The target was the Hpt domain protein from Reinekea.

Target sequence: MSSARLDRQVLTELQSLLEDDFSDLIAIFIRDAQHRLEQLRAAITAQDLSTARMSAHSLKGSSGNMGCVEFNQLSDQLENYAKAGQLERCEALMPVLVQEAEWVFGELNGLLINP

Starting nanobody, numbered sequentially rather than by an antibody scheme: QVQLQESGGGLVQPGGSLRLSCAASGSTISGNFGGWYRQAPGKQREPVAISFPDDSLLYAEPVKGRFTISRDNAQNKVYLQMNSLKPEDTAVYYCWLLDREEKRKSWGQGTQVTVSS

This is the structural model for those sequences.
Amino acid sequence: MSSARLDRQVLTELQSLLEDDFSDLIAIFIRDAQHRLEQLRAAITAQDLSTARMSAHSLKGSSGNMGCVEFNQLSDQLENYAKAGQLERCEALMPVLVQEAEWVFGELNGLLINP
Amino acid sequence: QVQLQESGGGLVQPGGSLRLSCAASGSTISGNFGGWYRQAPGKQREPVAISFPDDSLLYAEPVKGRFTISRDNAQNKVYLQMNSLKPEDTAVYYCWLLDREEKRKSWGQGTQVTVSS
């Protein structure tokens, strides 16, 4: 089974360096990502592509730093659609992004239980 | 070896603003994780804001929209702009730095922020 969706070397390094603080990083990332996904959904519904672009940009940055490879790539794609004014493509990509985010959240919480 | 010095804390009324500063020596802020934690009396230390090596940002839910973390890589400083302060923000605020190349996490000594009428 490929693990290309998560860069586990990045996560293992962060866990090693942060030790007891690793759970704080995971928690703040998940809650921030959940909030930004809600902002993104609301922005797309309101046809506010500027807010959609900014929310997607933030998700791209944080997911990339957390080694969430596919989440990062989907966020980048949504940011690019928003920059290009392509609302319908943002709408179509949104459920795919949400599904990937939910998978990522489950995997990251799993690291806190079974490191 | 690495030293982090916070400043800018103090007493402020609800709704007020403060700007915290963290000066680093012995390590660089550029290209490393940086951020702010806080510890209220009787509570565990909790994250407030994190700046990733590429300047991507994370904020804890209670401070989102009110606090802004930023960096000055030339002066090797991290800042926390705190607006619309509430009594719940009363805490000692700690700067921290994670140097991935040197494999080292460092903490400042903290600066007190008190929000009270």

Every structure and binding outcome here was predicted by computation, and none was measured.

## Mutant 1: F33Y and P53I

With F33Y in the binder's CDR1 and P53I in CDR2, predicted affinity fell. Tyr33 rested against target Leu14 just as phenylalanine had, and Ile53, like proline, only grazed target Asn65. Elsewhere, binder Tyr37 even gained a hydrogen bond to target Asp24, so the contacts don't explain the decline. The starting sequence remained the working design.

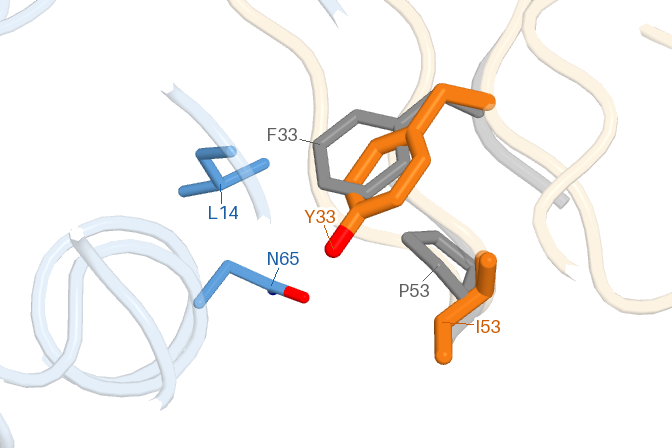
F33Y and P53I near target Leu14 and Asn65, with old side chains in gray, new ones in orange and target residues in blue. Each close-up shows one of several predicted models, with close polar atoms joined by dashes; the description keeps to bonds found in a majority of the models.

## Mutant 2: S56T and K105R

Pairing S56T in CDR2 with K105R in CDR3 gave a mutant that came out ahead in the prediction. Thr56, a methyl group larger than serine, touched target Ser62 as well as Gly61. Arg105 kept lysine's salt bridge to target Asp21 and lay against both that residue and Leu18, giving up a hydrogen bond to the Leu18 backbone. Either change may have helped by making the fit snugger, and both entered the working design.

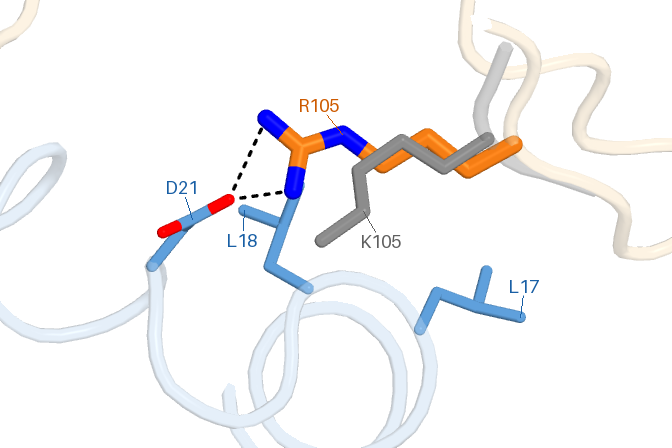
K105R beside target Leu17, Leu18 and Asp21.

## Mutant 3: L98V, R100F and E101A

The CDR3 changes L98V, R100F and E101A left predicted affinity about the same. The shorter Val98 still reached target Leu17 but no longer Leu18. Phe100 exchanged arginine's salt bridge to target Glu13 for nonpolar contact with Leu17, while position 101 had no lasting contact in either form. Gains and losses may have cancelled, and the working design was unchanged.

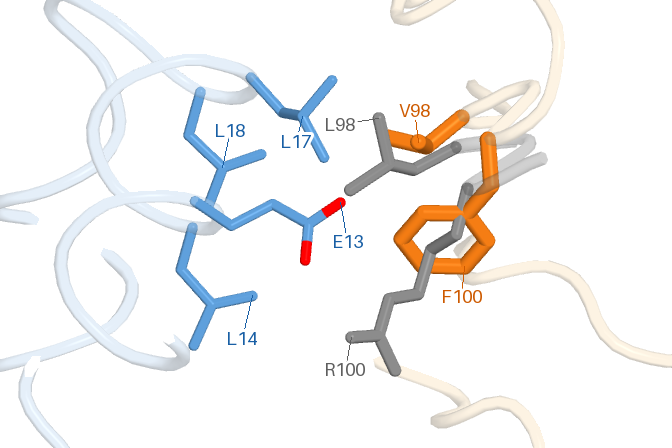
L98V and R100F with target Glu13, Leu14, Leu17 and Leu18.

## Mutant 4: P53S and W96V

The mutant carrying P53S in CDR2 and W96V in CDR3 was expected to be a weaker binder and was dropped. Trp96 had leaned on target Leu18, which the much smaller valine did not reach, and Ser53 lost proline's faint contact with target Asn65. Uncovering a hydrophobic leucine is a plausible cost, though binder Ile50 and Phe52 also parted from target Leu25.

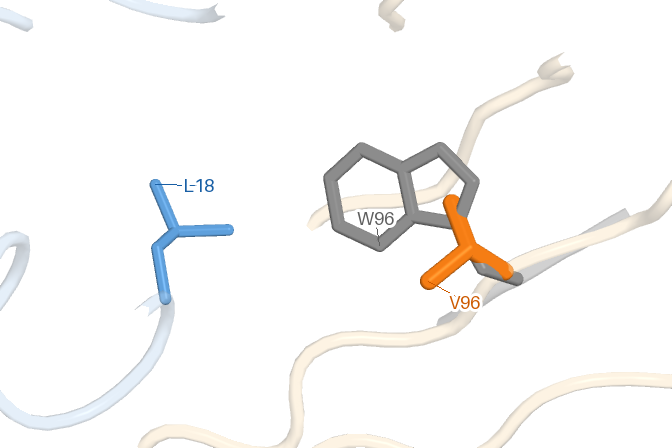
W96V next to target Leu18.

## Mutant 5: F52N, T56N and L58I

Making F52N, T56N and L58I together in CDR2 sent predicted affinity sharply down. Phe52 had spread its ring across target Leu25, Ser62, Asn65 and Met66, whereas asparagine only skimmed Ser62 and Asn65. Asn56 sat more loosely than threonine, and Ile58 lost leucine's reach to target Phe29 and Ser62. The loop probably gave up too much hydrophobic contact, and nothing was kept.

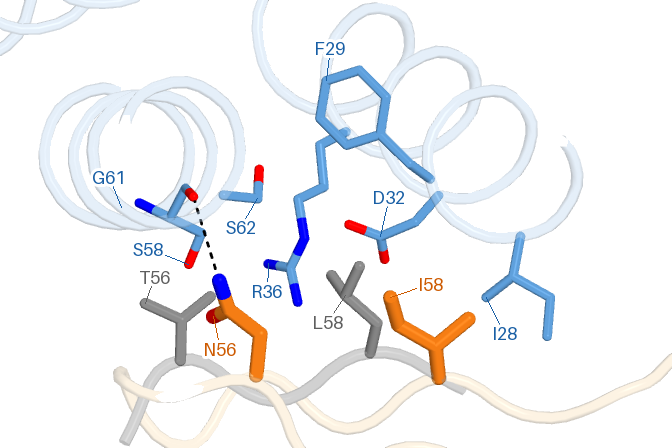
L58I and T56N among target Ile28, Phe29, Asp32, Gly61 and Ser62.

## Mutant 6: F52N and T56L

F52N returned, now with T56L, and the mutant ranked far lower than the working design. Asn52 held on to target Asn65 alone, and Leu56 met target Ser62 but not Gly61. Binder Leu58, though unchanged, slipped off target Phe29. Together with the previous mutant, this suggests that a small polar amide is a poor substitute for the ring at 52, although position 56 changed both times.

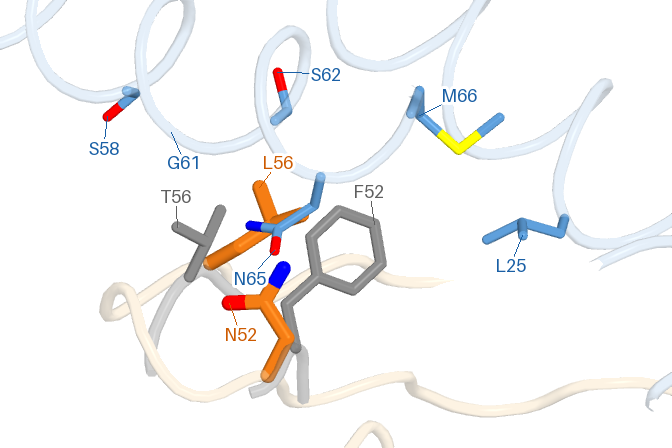
T56L and F52N with target Leu25, Gly61, Ser62, Asn65 and Met66.

## Mutant 7: Y59I, K103L and R105Y

Y59I in CDR2, combined with K103L and R105Y in CDR3, was expected to make a much weaker binder and was discarded. The prediction could not place this mutant reliably on the target, so its contacts are unknown. Beforehand, Tyr59 had only brushed target Ile28, while Lys103 and Arg105 formed salt bridges with target Glu13 and Asp21. Removing both positive charges opposite these acids may have been the problem.

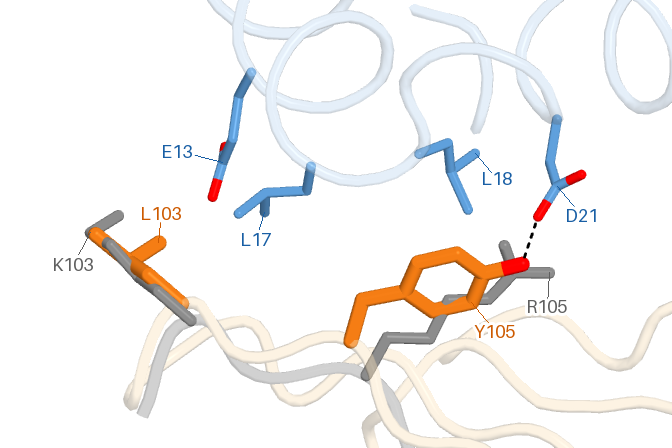
R105Y and K103L with target Glu13, Leu17, Leu18 and Asp21.

## Mutant 8: F52I and R105Y

With F52I and R105Y, the nanobody came out far behind the working design in the prediction. Ile52 is hydrophobic, yet it missed target Leu25 and Met66, which phenylalanine had reached. Tyr105 lay along target Leu17, Leu18 and Asp21, replacing the salt bridge to Asp21 with a hydrogen bond. The lost reach, the lost charge or both could be responsible.

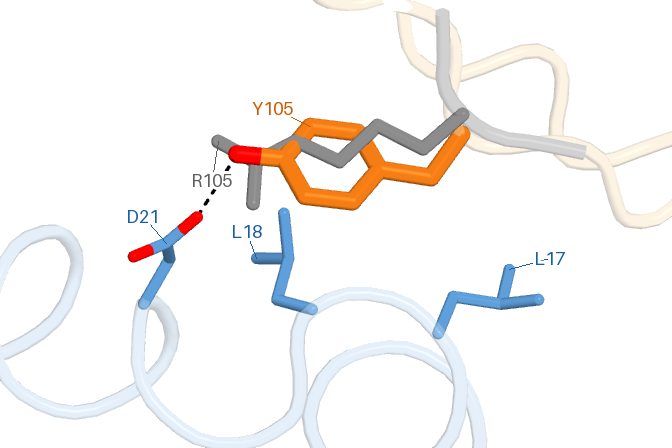
R105Y beside target Leu17, Leu18 and Asp21.

## Mutant 9: P53A and R100F

P53A in CDR2 and R100F in CDR3 ranked about level with the working design and were not adopted. Ala53 stayed at the fringe of target Asn65, as proline had. Phe100 gave up the salt bridge to target Glu13 and settled against Leu14 and Leu17. An aromatic ring suits those leucines, but any benefit may have been offset by the lost bridge or by binder Ile50 leaving target Leu25 and Ile28.

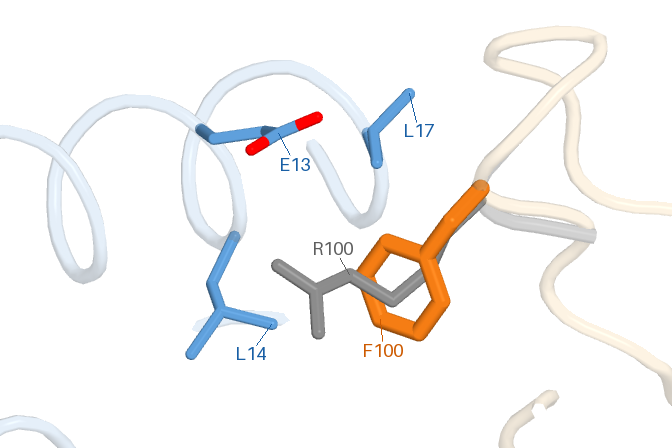
R100F near target Glu13, Leu14 and Leu17.

## Mutant 10: F33M and R104T

After F33M in CDR1 and R104T in CDR3, predicted affinity rose. Where Phe33 had touched target Leu14, Met33 reached target Leu25, and its flexible nonpolar chain may fit this leucine-rich surface more easily than a rigid ring. Arg104 had no stable partner, and Thr104 made only glancing contact with target Leu17. Neither change was tested alone, and both joined the working design.

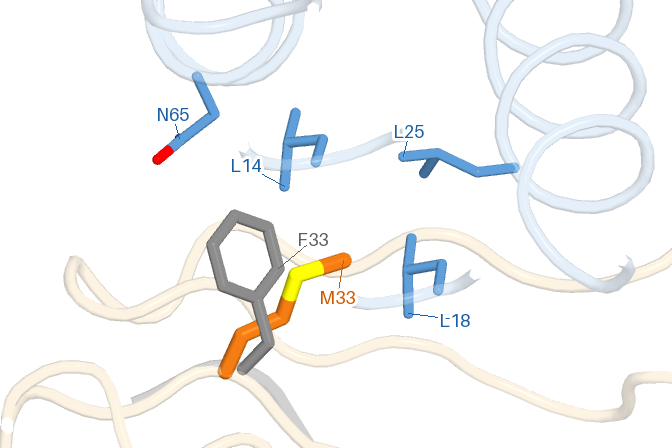
F33M among target Leu14, Leu18, Leu25 and Asn65.

## Mutant 11: L57P, L98V and R100F

Adding L57P in CDR2 along with L98V and R100F in CDR3 produced what was expected to be a stronger binder. In the working design Arg100 no longer had a steady partner, so Phe100 could cover target Glu13, Leu14 and Leu17 without sacrificing a salt bridge. Val98 kept target Leu17 and let go of Leu18.

Position 57 made no consistent contact before or after, though proline could have stiffened CDR2. Binder Phe52 also picked up target Met66, and binder Met33 added target Leu14. Since L98V and R100F had made no net difference in mutant 3, the proline or the altered background may have mattered. All three changes were carried forward.

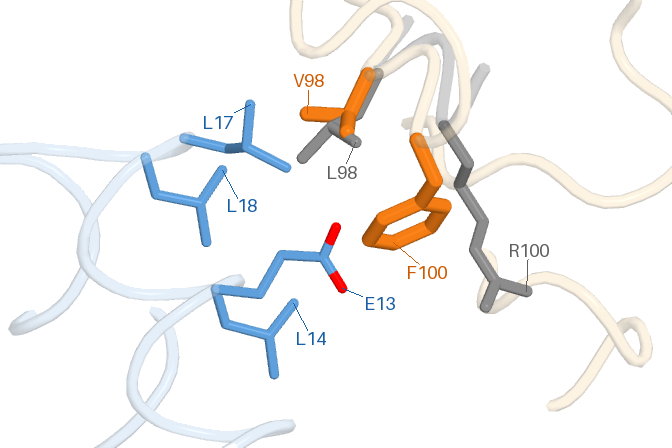
R100F and L98V with target Glu13, Leu14, Leu17 and Leu18.

## Mutant 12: F52Y and Y59R

The CDR2 pair F52Y and Y59R ranked far lower than the new working design. Tyr52 retained phenylalanine's contacts with target Leu25, Asn65 and Met66 and added Ser62, but its hydroxyl may be costly to bury there. Arg59 replaced a light touch on target Ile28 with a positive charge close to target Arg36. Repulsion is therefore another plausible cause, and the two cannot be separated.

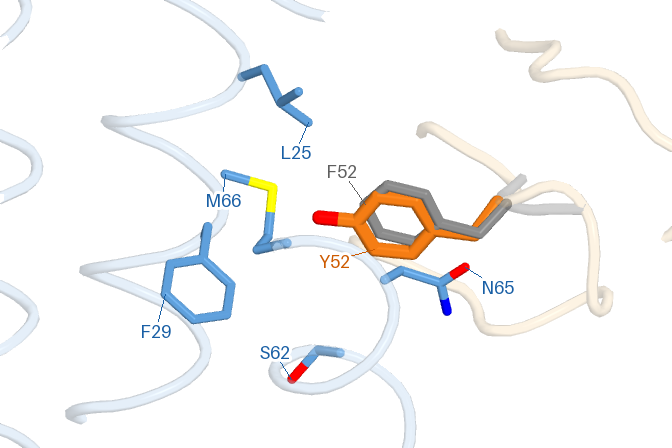
F52Y amid target Leu25, Phe29, Ser62, Asn65 and Met66.

## Mutant 13: P53S, L58R and R105K

With P53S and L58R in CDR2 and the reversion R105K in CDR3, predicted affinity fell steeply. Arg58 formed a salt bridge with target Asp32 and hydrogen bonds to target Ser62 and the backbone of target Ser58, but lost leucine's contact with target Phe29. Ser53 drifted from target Asn65, Lys105 preserved the bridge to target Asp21, and binder Met33 came away from target Leu14 and Leu25. The new polar bonds apparently could not repay the lost hydrophobic contact, and the working design stood.

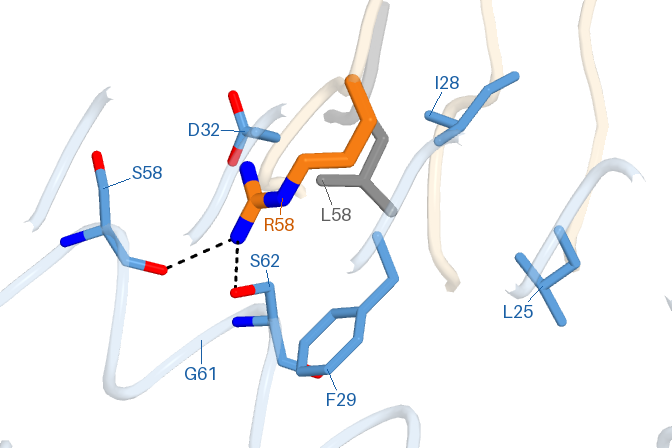
L58R with target Ile28, Phe29, Asp32, Ser58 and Ser62.

## Mutant 14: V98I and K103R

V98I and K103R, both in CDR3, came out about even in the prediction and were not retained. Isoleucine's extra carbon let position 98 touch target Leu18 as well as Leu17. Arg103 lost lysine's salt bridge to target Glu13 and merely grazed Leu17. A little more hydrophobic contact may have balanced the missing charge pair.

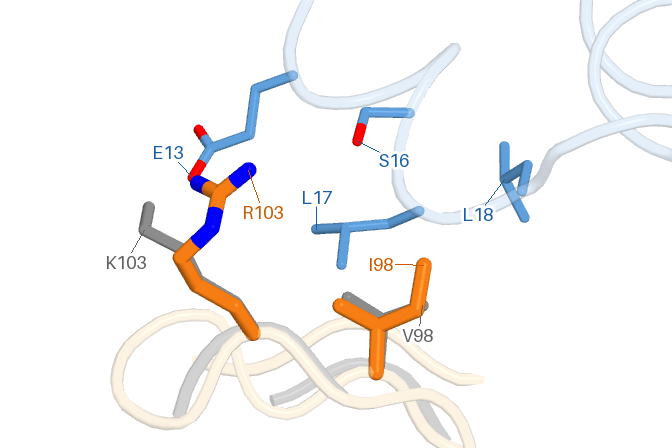
V98I and K103R near target Glu13, Ser16, Leu17 and Leu18.

## Mutant 15: V98M, K103R and T104M

The CDR3 combination V98M, K103R and T104M ranked lower than the working design. Met98 reached target Leu17 and Leu18, while Arg103 kept the bridge to target Glu13, hydrogen bonded to Ser16 and leaned on Leu17. Met104, like threonine, scarcely met target Leu17. Binder Met33 did lose target Leu14, but otherwise the contacts offer little explanation.

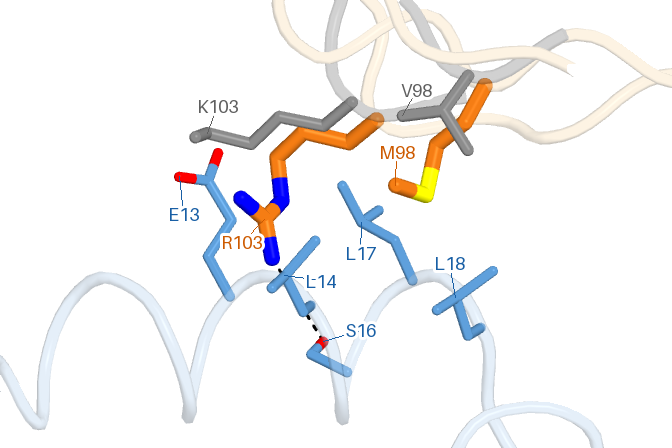
K103R and V98M beside target Glu13, Leu14, Ser16, Leu17 and Leu18.

## Mutant 16: F52I and T56Y

F52I and T56Y in CDR2 came out behind in the prediction and were set aside. Ile52 again fell short of target Leu25 and Met66. Tyr56 stayed on target Gly61 and found a hydrogen bond to target His57, but left Ser62. Target Asn65 now bonded to the backbone of binder Pro53 instead of to binder Asp54, suggesting that the loop had shifted without making up for the missing ring at 52.

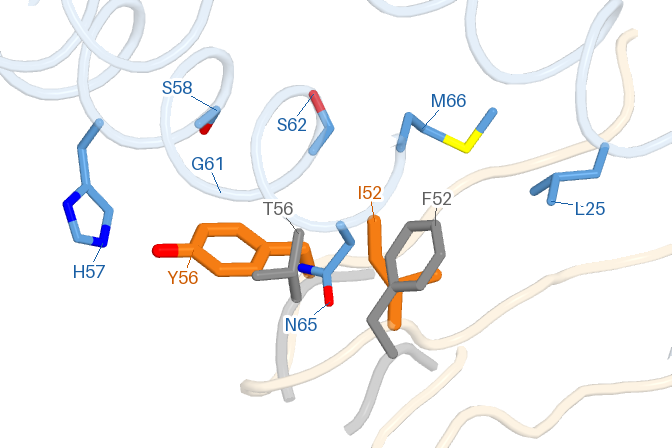
T56Y and F52I with target Leu25, His57, Gly61, Ser62, Asn65 and Met66.

## Mutant 17: D54E, Y59N and T104E

The mutant with D54E and Y59N in CDR2 and T104E in CDR3 was expected to be a far weaker binder. Glu54 has aspartate's charge but is one carbon longer, and it lost the hydrogen bond to target Asn65. Nearby, binder Phe52 lost target Met66. Asn59 and Glu104 remained marginal at target Ile28 and Leu17, respectively. Length at 54 may matter, as may the added negative charge near an acidic target surface. None of the changes was kept.

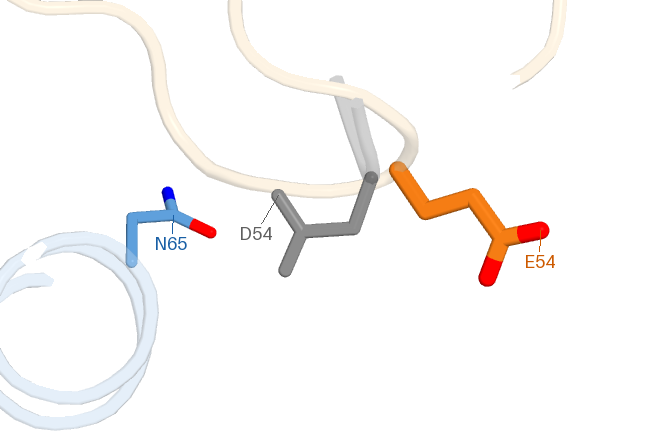
D54E next to target Asn65.

## Mutant 18: F52W and F100W

When F52W in CDR2 and F100W in CDR3 enlarged both rings, predicted affinity fell. Trp52 kept target Leu25, Asn65 and Met66 and added Leu14, while Trp100 covered target Glu13, Leu14 and Leu17 as before. The contacts don't account for the drop, although the bulkier rings may have fitted less comfortably. Both phenylalanines stayed in the working design.

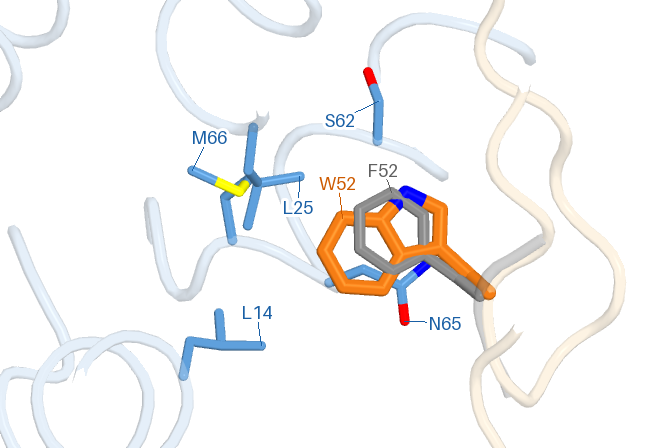
F52W among target Leu14, Leu25, Ser62, Asn65 and Met66.

## Mutant 19: F52I, D54T and W96I

F52I and D54T in CDR2, together with W96I in CDR3, ranked far lower and were rejected. Thr54 preserved the hydrogen bond to target Asn65, but Ile52 lost target Leu25 and Met66, and Ile96 left target Leu18 for a faint contact with Asp21. Binder Met33 also withdrew from target Leu14 and Leu25. Shrinking both aromatic residues probably left much of the target's hydrophobic surface uncovered.

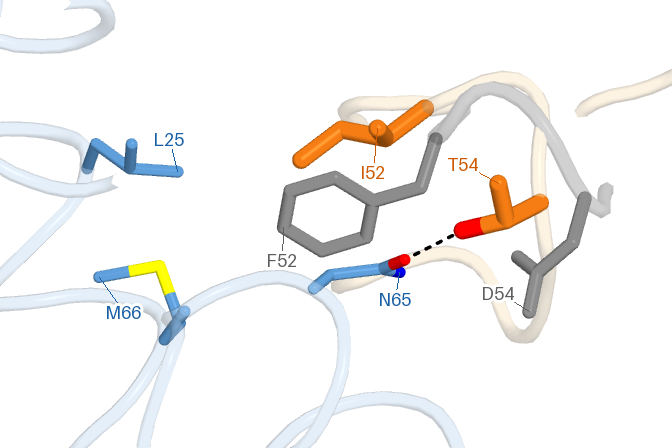
F52I and D54T near target Leu25, Asn65 and Met66.

## What this target wants from a binder

The best design overall was mutant 11, carrying F33M, S56T, L57P, L98V, R100F, R104T and K105R. It ranked far higher than the start, and its interface was predicted with confidence.

Final sequence: QVQLQESGGGLVQPGGSLRLSCAASGSTISGNMGGWYRQAPGKQREPVAISFPDDTPLYAEPVKGRFTISRDNAQNKVYLQMNSLKPEDTAVYYCWLVDFEEKTRSWGQGTQVTVSS

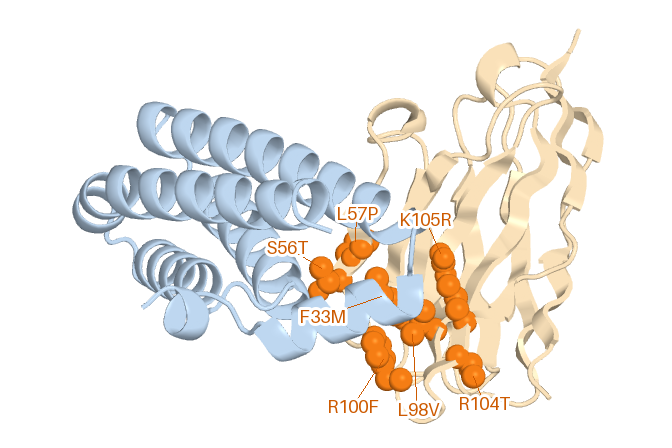
The whole final complex, with the target in pale blue, the binder in pale orange and side chains that differ from the start as orange spheres.

The predictions favor hydrophobic cover for the target's helices. On the binder, that means Phe52 against target Leu25 and Met66, Leu58 against target Ile28 and Phe29, and Trp96 against target Leu18. Flexible Met33, aromatic Phe100 and a small branched residue at 98 complete the cover over target Leu14, Leu17 and Leu25.

Around that core, they favor compact polar side chains in CDR2, with Asp54 bonding to target Asn65 and Thr56 fitting against target Gly61 and Ser62. They also favor positive charges facing the target's acids: binder Arg105 and framework Arg45 at Asp21, binder Lys103 at Glu13, and framework Lys64 at Asp32.

The predictions argue most consistently against replacing binder Phe52, since every mutant that did so ranked lower, whether the substitute was smaller, larger or more polar. They also discourage shrinking Trp96, lengthening Asp54, putting arginine at 58 or 59, and removing the positive charges at 103 and 105. Because changes always came in groups, each of these preferences is an inference, but extra hydrogen bonds repeatedly failed to compensate in the predictions when hydrophobic contact was lost.